Interviewer: What surface does the binder cover? The target is plastocyanin, a copper-binding electron carrier, from Halobacteriales: MERRRFIATVGSGVAAGIAGCLDVGGDPTGENEVGMTISKFRPKEIRVEPGTTVTFINTSSHTHTVTAFENATPDSVGFWSSGDFDSQSEAVSAWQNSGGGGLSPNDEFTFTFEEAATYPYFCIPHYRPEAGTGMEGRVVVEF

The binder is a nanobody, numbered sequentially along its chain, which starts as: EVQLVESGGGVVQPGGSLRLSCVASRINISFAVMAWYRQTPGNQRDWLATIDVDDNTYYADSVKGRFTVSRDNAKNTVYLQMNSLRPEDTALYYCRDFLFDYWGQGTLVTVSS

Predicted starting complex, target first:
């Protein structure tokens, strides 16, 4: 399995396919990377230092989003999401109207975490908290 | 504004079946995570079933094997097929657009002999 260590902007994937295991425990594709399987972020938790750029890679055949939980995001950082919406309600609305913020297979989304904190996020089309299996993850930013 | 209208409730004998419908307007359910809940007097709403954007379905233990959630995106409608009904299934049944917290008005199901 080959890996590529470079950062791509939203809407661009690497030329070579990256075949992540759908239920692999541990590191999914590389350093500071989070894979999106059919129904999960892998790893569910990634730990990085302030100033790290994290790459979220859709390694599945399904469309996903990366959407911050706004109420758990530090005010100084502000809301963050694939599709670059201004709020959680705008991101959810854009998705439900037309699939806005969607990451197609092999698409990538990047975000640079400048402030030490825990940043929980979810996938809009697969968020199912009462079922106990919702597609959620977090980035822990610490020194 | 988004509207969800439940229907198909009624009176049925124990062991019977009903199919509930939830017709949505001004929202495209093909992009929505939709859920069914029920409420008995004096209690909070209980989650029953969820269907996500990819048609994966999830059920509360109390209804697994008896209830089935499905949808018809062309009719913008979510269904709850309820089989092997029991008196404890008597409740007001609601559908919900989970992420926008939209609820319908409910449809009453009464299971009695």
């Amino acid at each position: 399995m080959e890996r590529r260590r470079f950062i791509a902007t939203v809407g661009s994937g690497v030329a070579a396919g990256i075949a992540g295991c759908l239920d692999v425990g541990g590191d999914p594709t590389g350093e500071n990377e989070v894979g999106m399987t059919i129904s999960k972020f892998r790893p569910k938790e990634i730990r990085v230092e302030p100033g790290t750029t994290v790459t979220f890679i859709n390694t599945s055949s399904h469309t996903h989003t990366v959407t911050a939980f706004e109420n758990a995001t530090p005010d100084s950082v502000g809301f963050w999401s694939s599709g670059d919406f201004d709020s959680q309600s705008e991101a959810v609305s854009a998705w439900q109207n037309s699939g806005g913020g969607g990451l197609s297979p092999n698409d990538e989304f990047t975000f640079t975490f400048e402030e030490a904190a825990t940043y929980p996020y979810f996938c809009i089309p697969h968020y199912r908290p009462e079922a106990g299996t919702g597609m959620e993850g977090r980035v822990v930013v610490e020194f | 504004e988004v509207q969800l209208v439940e229907s198909g409730g009624g009176v049925v004998q124990p062991g019977g079946s009903l199919r509930l419908s939830c017709v949505a307007s001004r929202i495209n359910i093909s992009f929505a995570v939709m859920a069914w809940y029920r409420q008995t007097p004096g209690n909070q709403r209980d989650w029953l079933a969820t269907i996500d954007v990819d048609d994966n379905t999830y059920y509360a233990d109390s209804v697994k094997g008896r209830f089935t959630v499905s949808r018809d995106n062309a009719k913008n409608t979510v269904y709850l097929q309820m089989n092997s009904l029991r008196p404890e299934d008597t409740a007001l049944y609601y559908c919900r657009d989970f992420l926008f917290d939209y609820w319908g008005q409910g449809t009453l199901v009464t299971v009695s002999s």

Designer: It covers the target's helical stretch from V92 to Q96, the loop from I124 to A131, and H62. The loop mixes nonpolar side chains with charged R128 and E130. Every structure and binding effect here is computed, not measured.

Interviewer: Start in CDR2. Is D54->H predicted to bind less well than the starting design?

Designer: Yes, far less well. The aspartate hydrogen-bonds to the target's H62 and H126, and with histidine there is no reliable pose. A bulkier ring may fit poorly between those two, so the starting design remains the current lead.

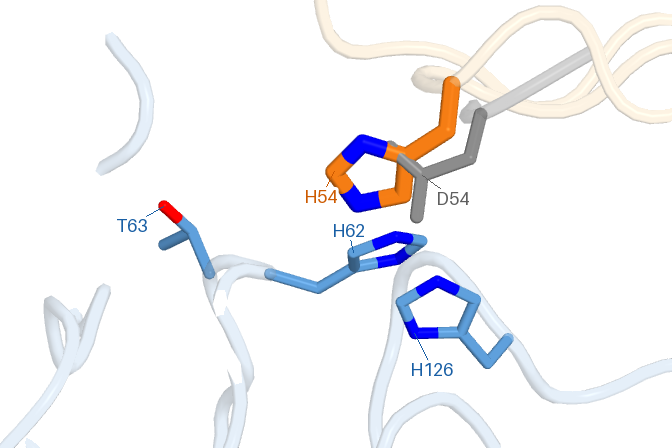
D54->H near target H62 and H126, with the old side chain gray, the new one orange and target residues blue. Only one of the repeated predictions is pictured each time, with dashes for its possible hydrogen bonds; the text counts only contacts that most of the models share.

Interviewer: Does I27->L, in CDR1, strengthen or weaken the modelled complex?

Designer: It does neither. Both side chains only graze the target's Q96, so rearranging the branching probably has little to act on. I27 stays.

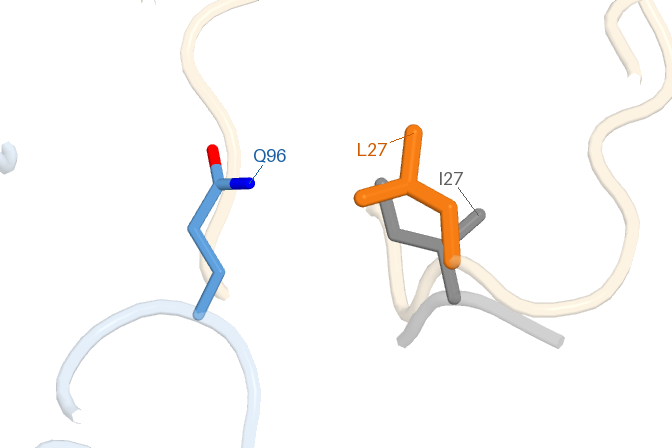
I27->L beside target Q96.

Interviewer: Give me a call on F100->M in CDR3: keep, cut, or indifferent?

Designer: Keep; predicted binding improves, and this becomes the current lead. Phenylalanine rests against the target's V92, S93 and Q96, while methionine touches only Q96. Reduced contact doesn't explain a gain, though a flexible chain may sit more easily beside the helix than a rigid ring.

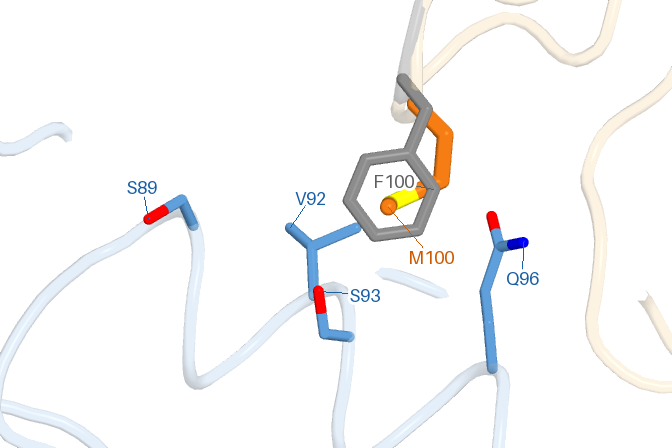
F100->M with target V92, S93 and Q96.

Interviewer: Is N28->L + D52->L + D54->I expected to bind less well than the current lead?

Designer: Yes, much less well, with no dependable pose. The binder's N28 in CDR1 only brushes target Q96, but in CDR2, D52 forms a salt bridge with target R128 and D54 hydrogen-bonds to both histidines. Hydrocarbon side chains can do neither job, which is the likely trouble, though the edits aren't separated.

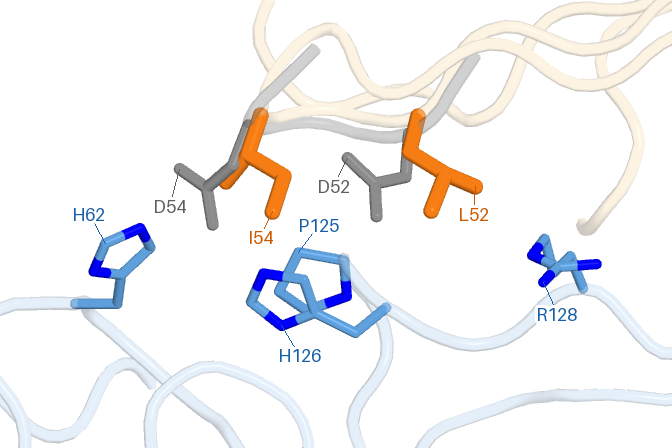
D52->L and D54->I near target H62, H126 and R128.

Interviewer: What does V33->L + D52->Y + L99->F do to the predicted complex?

Designer: It weakens it greatly. In CDR1, residue 33 moves from the target's P125 to P129. Binder Y52 lies against R128 and hydrogen-bonds to E130, leaving D54 to take up the salt bridge. In CDR3, F99 adds contact with target V92. However, the binder's V53 loses its backbone hydrogen bond to P125, and its Y37 loses one to E130. The new contacts may reflect a shifted, poorer fit.

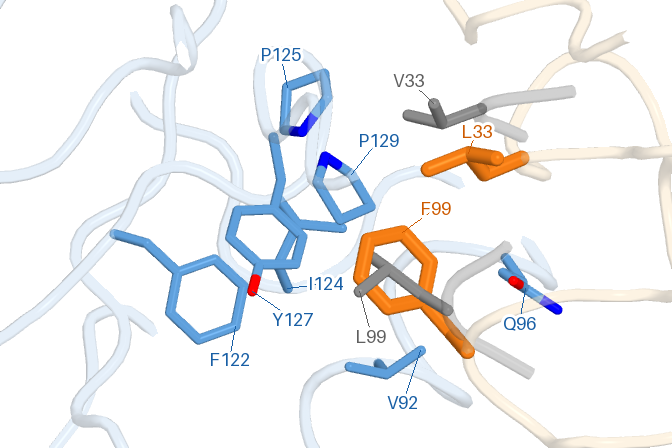
L99->F and V33->L with target V92, I124, P125, Y127 and P129.

Interviewer: Your call on A32->L + Y58->D + F98->H?

Designer: Keep; predicted binding improves greatly, making this the current lead. In CDR1, leucine settles against the target's Q96, which alanine hardly reached. In CDR2, D58 replaces tyrosine's hydrogen bond to R128 with a salt bridge and adds a hydrogen bond to target T133. In CDR3, H98 preserves the ring contacts with Y127, P129 and E130 while hydrogen-bonding to E130.

Some contacts go, including binder R96's salt bridge to E130 and M100's contact with the helix. Better polar matching to the loop plausibly outweighs that, but no single edit can take the credit.

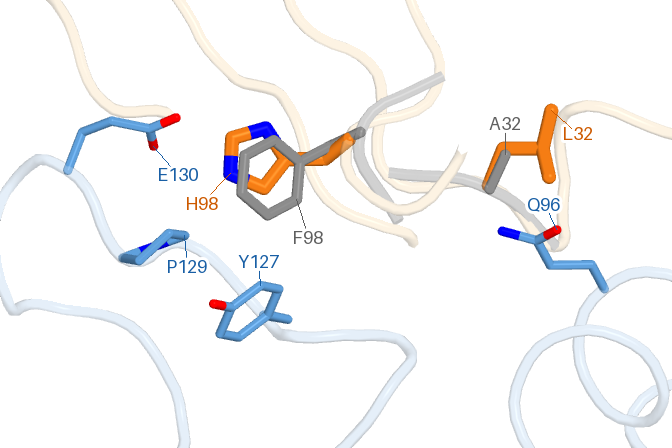
F98->H and A32->L with target Q96, Y127, P129 and E130.

Interviewer: Does V33->F + D52->T + D58->A bind less well in the predictions?

Designer: Yes, far less well, and no convincing pose emerges. Both carboxylates paired with the target's R128 are gone, and a large ring replaces the valine against P125. Lost charge pairing, crowding or both could be responsible.

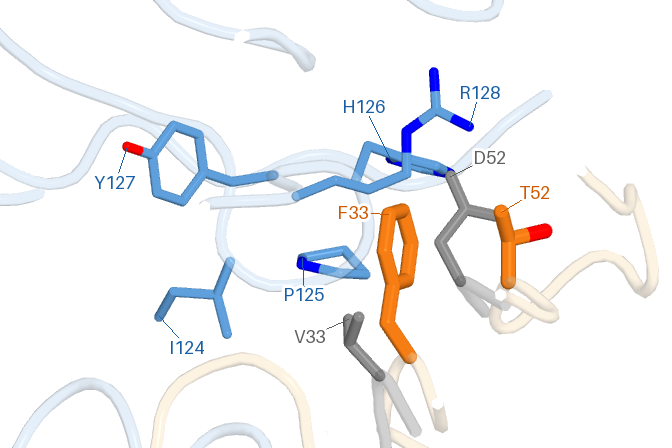
V33->F and D52->T near target P125, H126 and R128.

Interviewer: Does D52->N + N56->R + H98->L strengthen or weaken the modelled complex?

Designer: It weakens it sharply, leaving the pose uncertain. Asparagine has aspartate's shape without the charge that pairs with target R128. Arginine puts a positive charge at CDR2 position 56, which previously skimmed H126 and R128, and leucine cannot supply histidine's hydrogen bond to E130. Any of these could contribute.

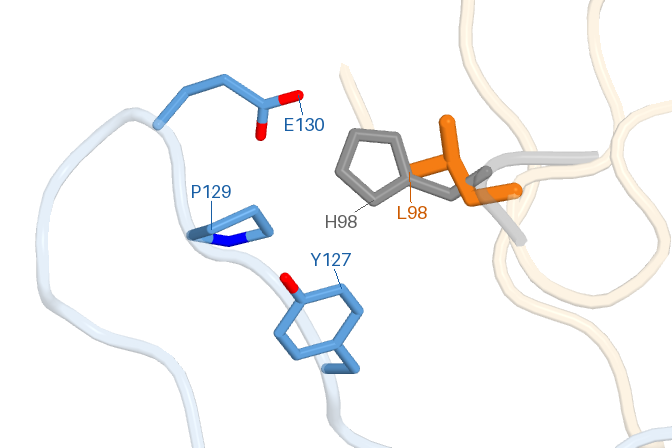
H98->L laid onto the earlier design's pose, with target Y127, P129 and E130.

Interviewer: Keep, cut, or indifferent on F31->I in CDR1?

Designer: Cut; predicted binding worsens. The backbone hydrogen bond to the target's W95 survives, as does packing against W95 and Q96. But isoleucine doesn't reach the target's S98 and G99, which suggests the ring's broad coverage is useful.

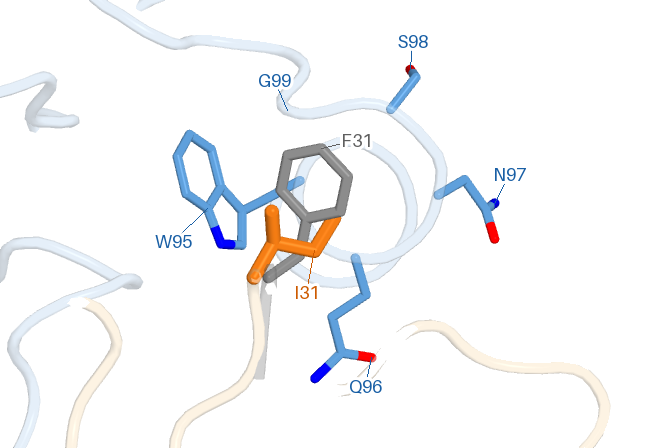
F31->I with target W95, Q96, S98 and G99.

Interviewer: Is L99->Y predicted to bind less well than the current lead?

Designer: No, about as well. Leucine touches the target's V92 and Y127. Tyrosine keeps both, adds F122 and I124, and hydrogen-bonds to I124's backbone. There is evidently room for a ring, but the extra contacts bring no clear gain, so L99 stays.

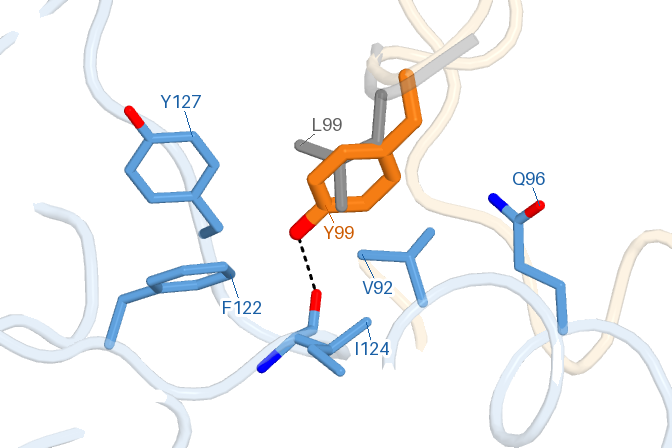
L99->Y with target V92, F122, I124 and Y127.

Interviewer: Is the computed complex stronger or weaker with D52->E + N56->S + D97->L?

Designer: Much weaker, with no trustworthy pose. Glutamate keeps the charge facing target R128 but holds it one carbon farther out. Serine shortens a marginal contact, and leucine removes the CDR3 aspartate that hydrogen-bonds to target Q96. This variant alone can't tell those effects apart.

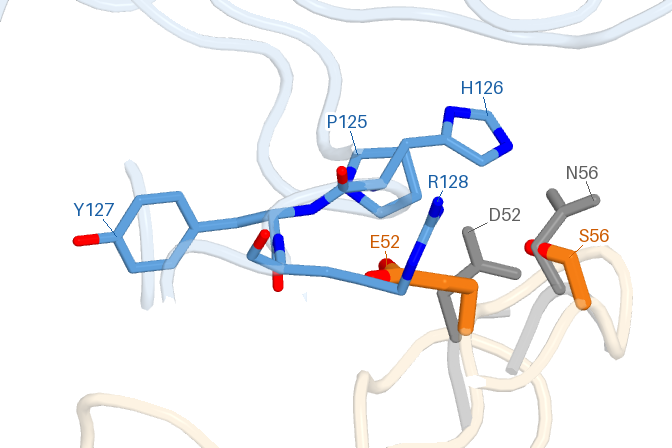
D52->E and N56->S laid onto the earlier design's pose, near target H126 and R128.

Interviewer: What's the call on L32->H + V53->L + D58->E?

Designer: Cut; predicted binding worsens greatly. Binder H32 gains a hydrogen bond to target Q96, and L53 reaches W95 but loses valine's backbone hydrogen bond to P125. E58 still bonds to T133, yet no longer forms the salt bridge with R128. My inference is that the longer CDR2 side chains spoil a close fit to the loop.

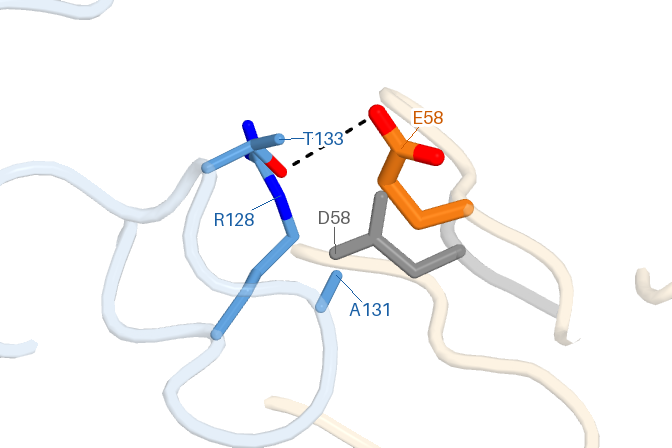
D58->E with target R128, A131 and T133.

Interviewer: Would you expect I27->M + D58->Y + D97->G to bind less well?

Designer: Yes, far less well in the model. Binder M27 and G97 make no lasting target contact, so the hydrogen bond from 97 to Q96 is gone. The restored tyrosine touches R128 and A131 without aspartate's salt bridge or its bond to T133. Binder V53 also loses its backbone bond to P125. Added framework contacts from Y37 and W47 apparently can't offset these polar losses.

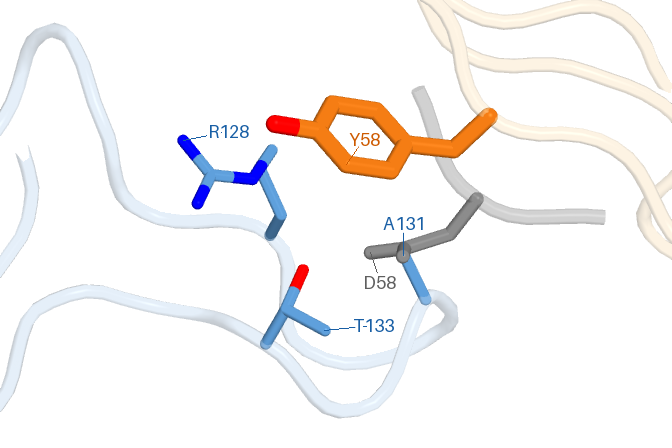
D58->Y with target R128, A131 and T133.

Interviewer: Does D54->S strengthen or weaken the predicted complex?

Designer: Neither, so D54 stays. Serine packs less against the target's H62 and H126 but hydrogen-bonds to both. Given the result with histidine, this position seems to need a small hydrogen-bonding group more than a negative charge.

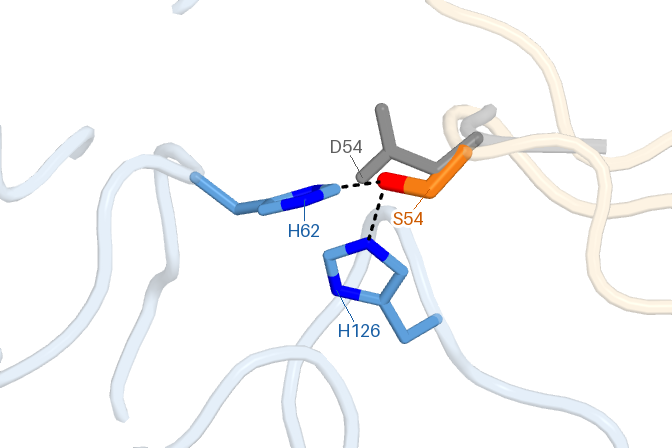
D54->S with target H62 and H126.

Interviewer: Keep, cut, or indifferent on I27->H?

Designer: Indifferent; predicted binding is flat, and I27 stays. Histidine makes fuller contact with the target's Q96 and hydrogen-bonds to N97. At the edge of the interface, that bond may merely replace one with water.

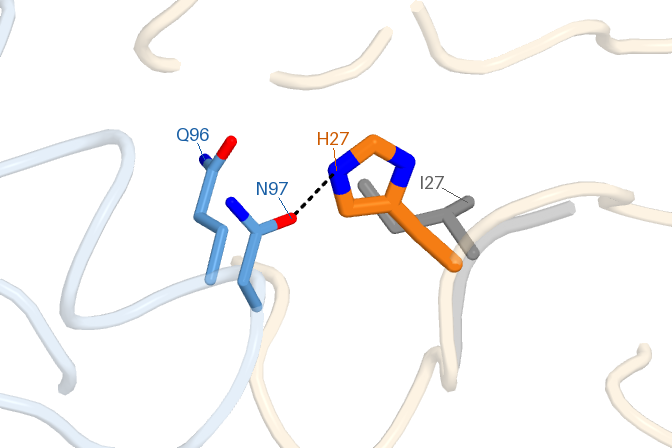
I27->H with target Q96 and N97.

Interviewer: Is F31->I + N56->R + H98->N predicted to bind less well than the current lead?

Designer: Yes, less well. Binder I31 again misses target G99, while R56 gains contact with S39 and R128. Binder N98 hydrogen-bonds to the backbone of Y127 but gives up histidine's packing and its bond to E130. Since F31->I alone is already a setback, the other two edits can't be assigned a cost.

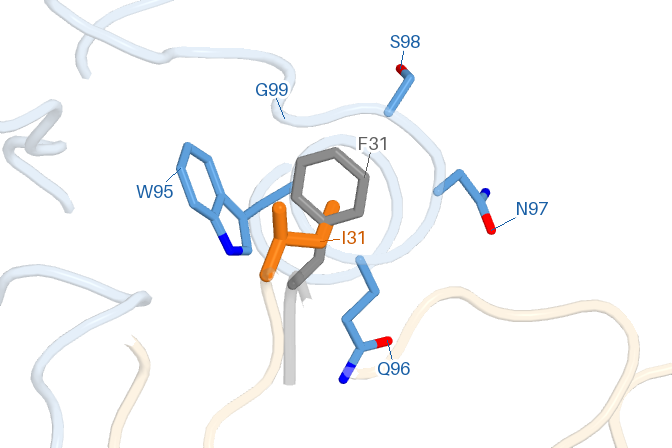
F31->I with target W95, Q96, S98 and G99.

Interviewer: How does the modelled complex respond to D52->N + N56->V + D58->S?

Designer: It weakens greatly, and no pose is credible. Valine replaces a residue that hardly touches the target, while the other edits neutralize both salt-bridge partners of R128. That lost pairing is the likeliest cause.

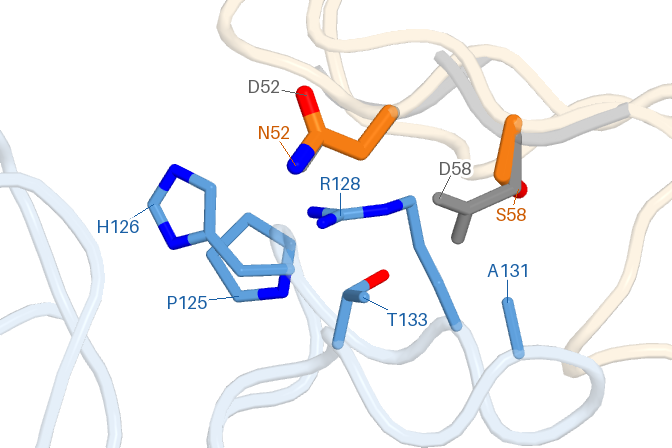
D58->S and D52->N laid onto the earlier design's pose, near target H126, R128 and T133.

Interviewer: And your call on D52->E by itself?

Designer: Cut; predicted binding worsens greatly, without a reliable pose. Aspartate nestles against the target's H126 and R128 while forming its salt bridge. Glutamate has the same charge, so the extra carbon presumably misplaces the carboxylate or crowds the loop. This edit alone could account for the earlier result with D52->E + N56->S + D97->L.

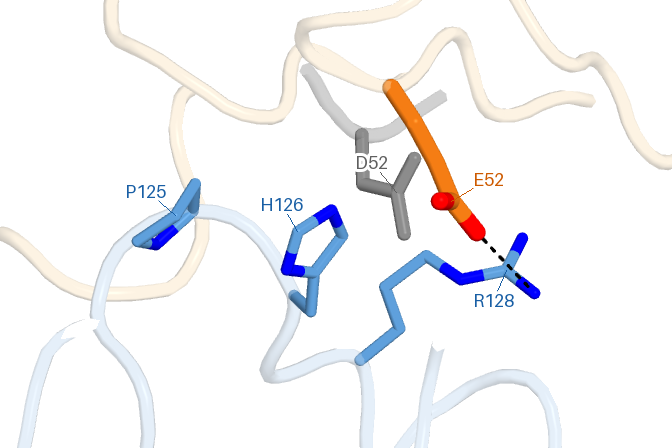
D52->E with target P125, H126 and R128.

Interviewer: Which design comes out best overall?

Designer: The one carrying A32->L + Y58->D + F98->H + F100->M. It is predicted to bind far better than the start, with a confidently modelled interface. Its sequence is: EVQLVESGGGVVQPGGSLRLSCVASRINISFLVMAWYRQTPGNQRDWLATIDVDDNTDYADSVKGRFTVSRDNAKNTVYLQMNSLRPEDTALYYCRDHLMDYWGQGTLVTVSS

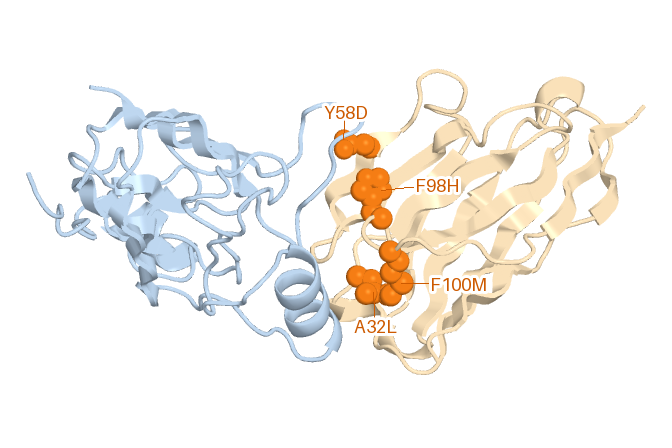
The final complex, with the target pale blue, the binder pale orange and side chains that differ from the start as orange spheres.

Interviewer: So what does this target want from a binder?

Designer: The predictions favor short acidic side chains around the target's R128. The clearest case is aspartate at binder position 52: every variant replacing it does far worse, even glutamate alone. Aspartate at 58 and histidine at 98, facing R128 and E130, are also favored, though only tested alongside other edits. Position 54 suits a small polar partner for H62 and H126, either aspartate or serine.

Against the target's helix, they favor phenylalanine at binder position 31 and methionine over phenylalanine at 100. The best design also has L32 and D97 meeting target Q96, and valines at 33 and 53 against P125. Position 99 accepts leucine or tyrosine, and 27 tolerates leucine or histidine without gain.

They argue against enlarging or neutralizing the partners of R128, putting histidine at 54, shrinking F31, or disturbing V53's backbone bond to P125. Extra contacts alone are no assurance of better predicted binding.